The target was a YolD-like protein from Lactobacillaceae: MFEVINMQNPIVNRPTLSDRVATVYQEMFSALPVINGQLVYPQMPMTQLSYFSQQAITRHYLVQLQFKAATNVAPTTVVGHLQQDAFGHLILRQTNQVTTIVTLELLRSIQRC

The starting design was a 67-residue minibinder: SLEEEFEKLEEELNEVREQMRDLAWKVADAEEEGMSEEEEEEFEEELEEILKKYKKVKKKMKKVASQ

A model of the two together, with the target as the first chain:
Amino acid sequence: MFEVINMQNPIVNRPTLSDRVATVYQEMFSALPVINGQLVYPQMPMTQLSYFSQQAITRHYLVQLQFKAATNVAPTTVVGHLQQDAFGHLILRQTNQVTTIVTLELLRSIQRC
Amino acid sequence: SLEEEFEKLEEELNEVREQMRDLAWKVADAEEEGMSEEEEEEFEEELEEILKKYKKVKKKMKKVASQ
């Protein structure tokens, strides 16, 4: 059963900052190559990978990690939550209980889900 | 050369994409903390700067592609 959600408000479509950011982001990244049904993201610089991994750990974001792959080879992609162990190692915990040790040098990108 | 021009433009495009990723992550983080009006205005300005750079790079790429 679908309700008409806009009946209480005037029909004025004014995008929020979040809506605008998402729209621009999708436009910029929609033209990327696709291999095996996945977008192949540009390599993130190490500074960005370091920053986003720490932010994802701190905020408990669900993230998609894309690993480096050879040219024209479909990259490996995993989804889960990042953690850091007592020795500073990054670990991705997937919902199926699989854990993966993450080496930032092997990552291509981190995307928030 | 045209080849060097394409390489430069590809680098510029990816730099703009990098800035867009940074902004998207910052906005998401600020929304969870409760974004102030000052923060929102700063993010709006950053988004407009990124859009301006993106459009400029895309215009240059179209121009080179038409040669």

The binder's first helix lay across a largely hydrophobic target surface that included Tyr25, Phe29, Met44 and Phe52, bordered by a loop around Pro42 and by the basic residues Arg59 and Arg112. Its second helix met target Leu17, Arg20, Val24 and Met28. All structures and effects on binding were computed, and none was tested experimentally.

The first variant, Y54I, replaced a tyrosine in the binder's second helix that rested against target Met28. It made for essentially unchanged predicted binding. Isoleucine also reached Met28, suggesting that the contact did not require an aromatic ring.

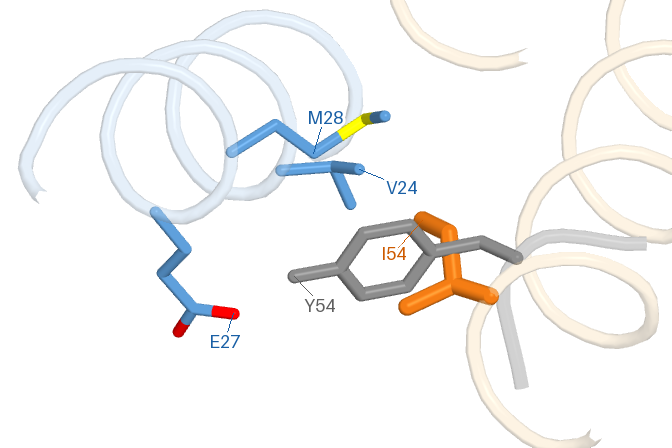
Y54I is shown near target Val24, Glu27 and Met28, with the old side chain gray, the new one orange and target residues blue. Only one of the repeated predictions is pictured each time, with dashes for its possible hydrogen bonds; only those that persist from model to model count as bonds in the text.

E33K reversed the charge of a first-helix glutamate that formed a salt bridge with target Arg59. Modeled binding was largely unaffected. The lysine put a positive charge near Arg59, so the original pairing probably contributed little.

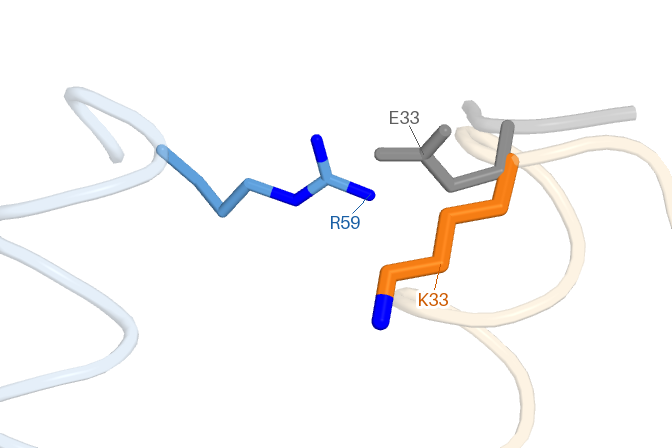
E33K is shown beside target Arg59.

D29N removed another charge paired with target Arg59, while F43H altered a second-helix contact with target Leu17. Together they appeared neutral in the predictions. Binder Asn29 hydrogen-bonded to target Tyr61 and Arg112, perhaps offsetting the lost salt bridge, and the histidine still met Leu17.

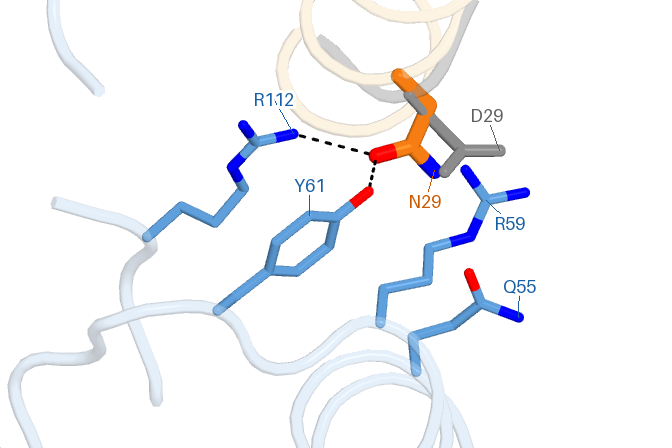
D29N is shown with target Gln55, Arg59, Tyr61 and Arg112.

V16I and A24F enlarged first-helix residues that grazed target Met28 and lay against target Tyr25, respectively. Adding them was expected to make little difference to binding. The isoleucine settled against Met28 and the phenylalanine spanned target Val21, Ala22 and Tyr25, but this extra packing brought no evident benefit.

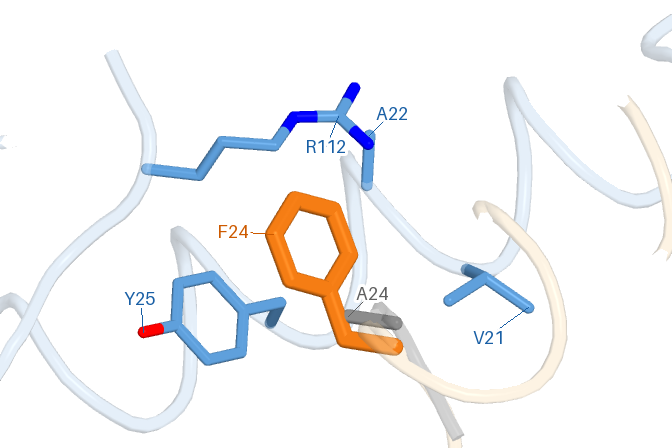
A24F is shown with target Val21, Ala22 and Tyr25.

M20E placed an acid where a first-helix methionine nestled among target Val21, Val24, Tyr25 and Met28. It left predicted affinity about as it was. Glutamate kept all these partners except Val21 and hydrogen-bonded to the Tyr25 backbone, its length apparently preserving enough packing.

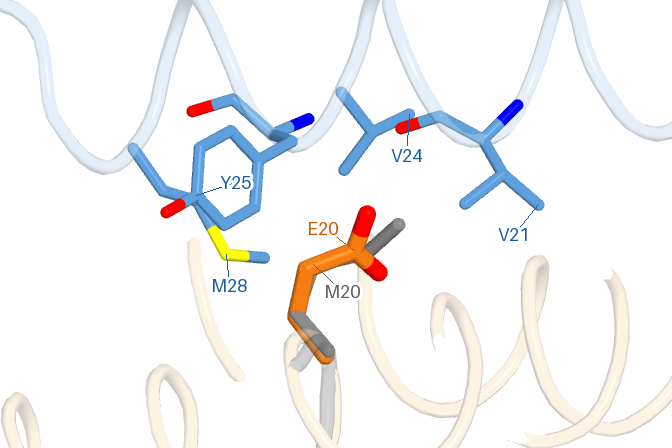
M20E is shown among target Val21, Val24, Tyr25 and Met28.

M20Y changed the same methionine, alongside E40Y at a second-helix contact with target Leu17. The pair made for a comparable binder in the models. Binder Tyr20 retained the methionine's partners and added target Phe29, while binder Tyr40 extended to target Arg14. Both formed hydrogen bonds to the target backbone, gains possibly offset by packing lost elsewhere against target Tyr25.

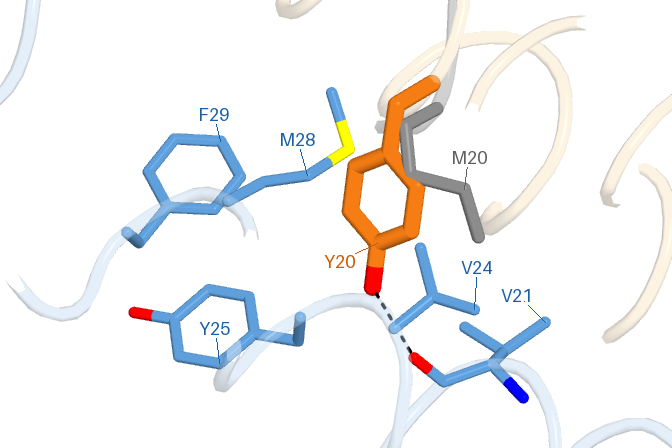
M20Y is shown with target Val21, Val24, Tyr25, Met28 and Phe29.

M20S shortened that methionine, and D22H replaced a nearby aspartate hydrogen-bonded to target Gln48. Predicted binding suffered. Serine touched only target Met28, histidine leaned on target Phe52, and neighboring binder residues lost hydrogen bonds to target Gln48 and Pro42. Reduced packing at binder position 20 was a plausible cause, although neither mutation was tested alone.

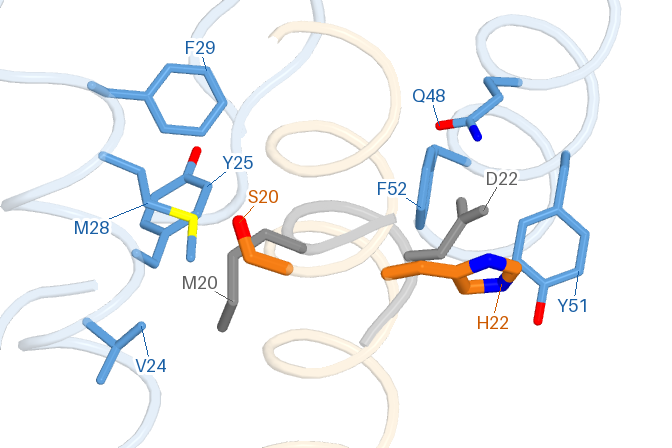
M20S and D22H are shown with target Tyr25, Met28, Gln48 and Phe52.

E32F replaced a glutamate near the end of the first helix that touched target Tyr61 and paired with target Arg112. It appeared neutral for computed binding. Phenylalanine lay against target Arg59 instead, perhaps an even exchange. The starting design remained the running best.

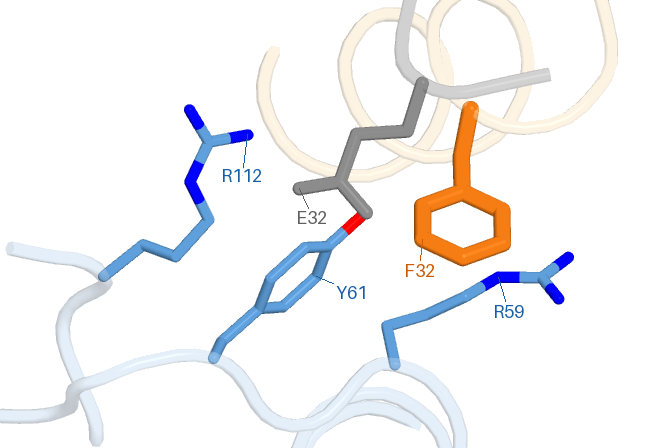
E32F is shown with target Arg59, Tyr61 and Arg112.

E18N changed a first-helix glutamate that rested on target Pro45 and bonded through its own backbone to target Gln48. It was predicted to make binding much tighter, and the variant became the running best. Binder Asn18 kept the Gln48 bond and gained a hydrogen bond to the backbone of target Gln43. The short, neutral amide probably suited this loop because it can donate a hydrogen bond, which a carboxylate cannot. Elsewhere, binder Arg17, Trp25 and Val27 gained packing, while binder Asp29 lost its salt bridge to target Arg59.

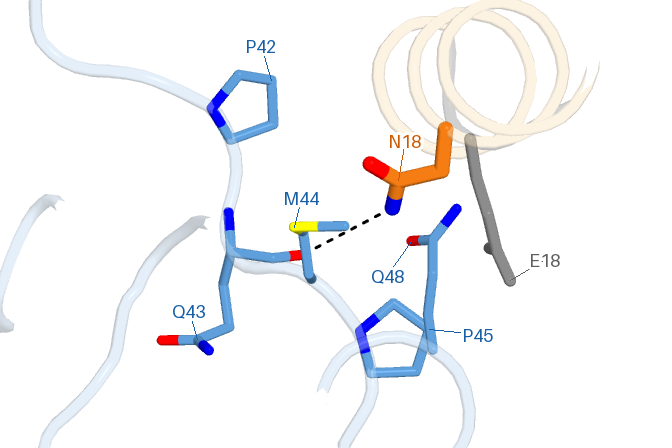
E18N is shown with target Pro42, Gln43, Met44, Pro45 and Gln48.

R21H and D29E were introduced together on the E18N background. There, binder Arg21 touched target Tyr25, Phe29 and Met44 and bonded to the Pro42 backbone, while binder Asp29 made polar contacts with target Gln55, Tyr61 and Arg112. Predicted affinity improved, and both mutations were carried forward. Binder His21 sat among target Tyr25, Met44, Phe52 and Gln111 and hydrogen-bonded to the target backbone at Ile110, whereas binder Glu29 only brushed the surface. The largely hydrophobic pocket may have preferred a smaller, less charged residue, but the two contributions were not separated.

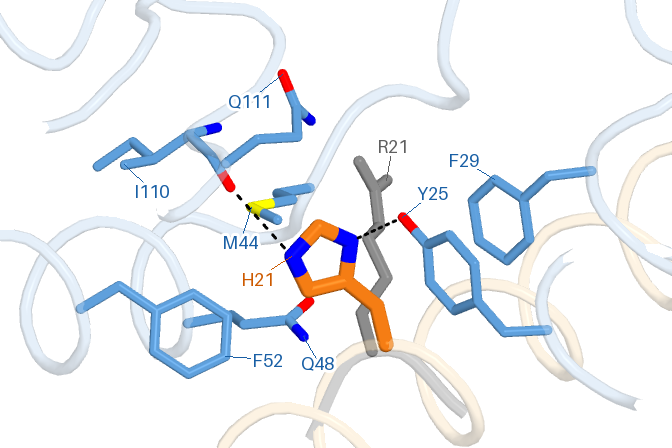
R21H is shown with target Tyr25, Met44, Phe52, Ile110 and Gln111.

E44D shortened a second-helix glutamate that lay against target Leu17 in the new running best. It made for a similar binder by prediction. Aspartate formed a salt bridge with target Arg20 instead, apparently an interaction of comparable value.

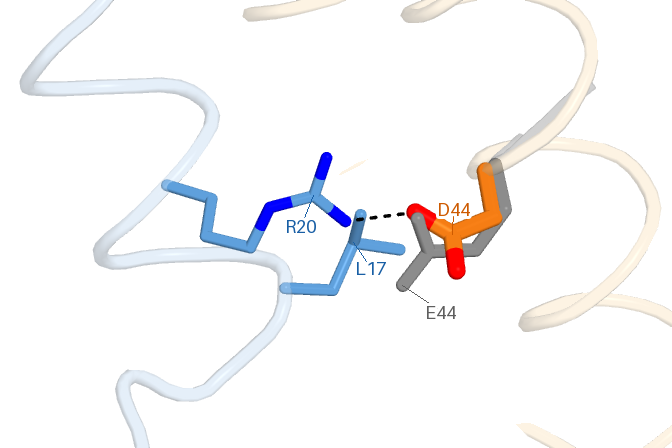
E44D is shown with target Leu17 and Arg20.

D22F replaced the first-helix aspartate that now rested against target Phe52. Computed binding was little affected. The ring met both Tyr51 and Phe52 of the target, suggesting room for an aromatic side chain but no need for one.

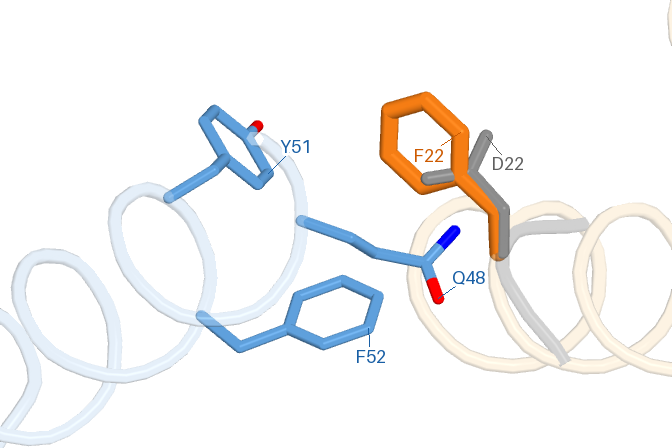
D22F is shown with target Gln48, Tyr51 and Phe52.

K26R exchanged basic residues at a first-helix position with no consistent target contact. It appeared neutral in the models, probably because arginine kept the charge and likewise did not engage the target.

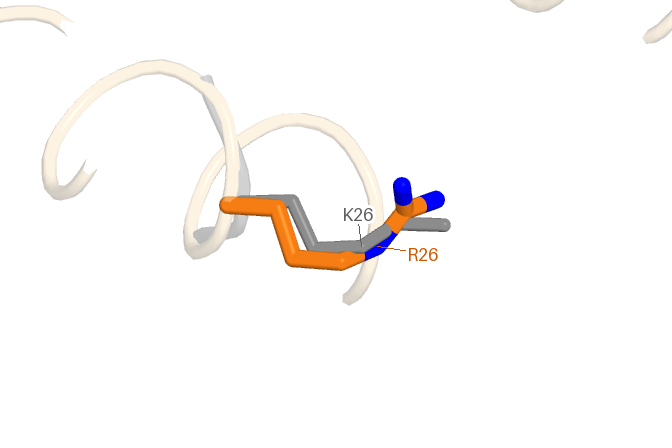
K26R is shown with no target residue close enough to draw.

H21A removed the histidine ring lodged among target Tyr25, Met44, Phe52 and Gln111 and bonded to Ile110. Binding was expected to be about the same, and the running best kept its histidine. Alanine made only glancing contacts, while binder Asn18 gained packing against target Met44. The earlier improvement may therefore have owed more to removing arginine, or to D29E, than to the histidine's own interactions.

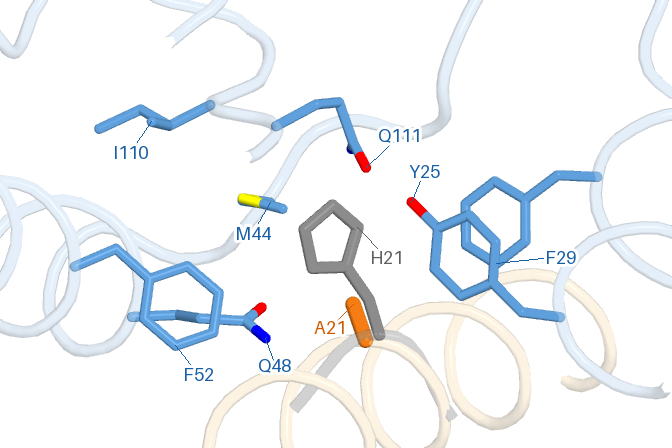
H21A is shown with target Tyr25, Phe29, Met44, Phe52 and Ile110.

N14L put a hydrophobic side chain in place of a first-helix asparagine adjoining target Pro42. It weakened predicted affinity and was not retained. Leucine still met Pro42, and although binder Arg17 lost packing against target Met28, other residues gained some. The contacts did not clearly explain the decline.

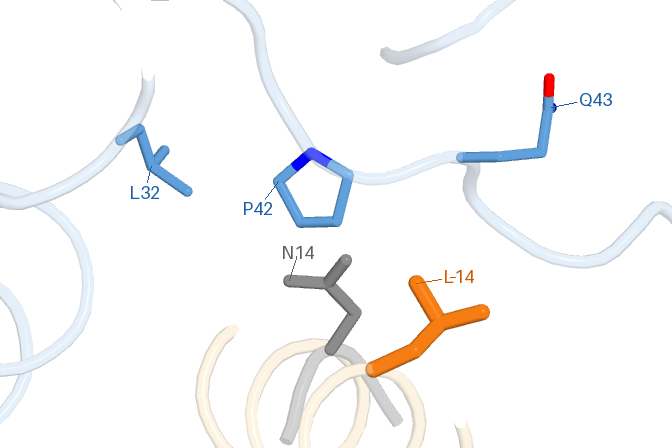
N14L is shown with target Leu32, Pro42 and Gln43.

E33D shortened the glutamate paired with target Arg59, and S66A changed a serine near the binder's C-terminus that lacked any stable target contact. They made for much the same predicted binding and were not kept. Aspartate preserved the salt bridge and alanine stayed off the interface, which likely explained the result.

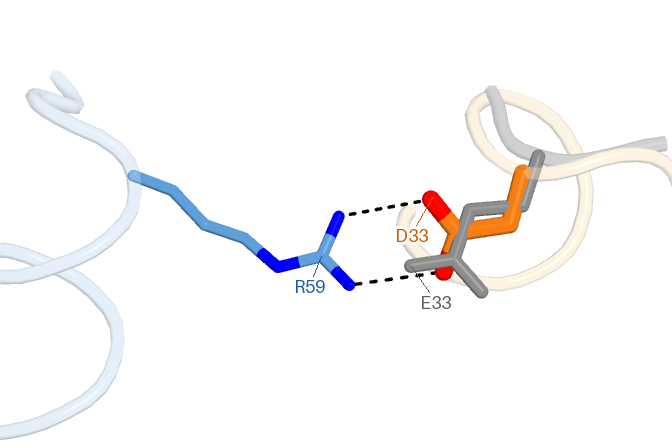
E33D is shown beside target Arg59.

The best design overall carried E18N, R21H and D29E, had a confidently modeled interface, and was predicted to bind far better than the start: SLEEEFEKLEEELNEVRNQMHDLAWKVAEAEEEGMSEEEEEEFEEELEEILKKYKKVKKKMKKVASQ

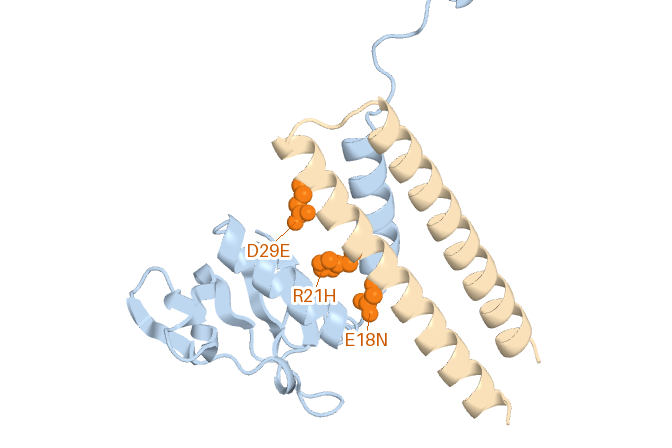
The final complex is shown with the target pale blue, the binder pale orange and the mutated side chains as orange spheres.

The predictions favored an interface built on the binder's first helix, with Arg17, Met20 and Trp25 covering hydrophobic target surface and Phe43, Leu47, Ile50, Leu51 and Tyr54 adding packing from the second. The clearest preference was for short, neutral amides facing the target's Pro42 to Pro45 loop: asparagine outperformed glutamate at binder position 18 and leucine at position 14. Histidine or alanine at binder position 21, together with Glu29, was favored over the original arginine and aspartate. Binder position 20 accepted varied side chains long enough to reach target Val24 and Tyr25.

Extra aromatic bulk and altered charge pairing near target Arg59 and Arg112 offered no predicted gain. The choices to avoid in the binder, by these predictions, were Glu18, Leu14 and the combination of Ser20 with His22.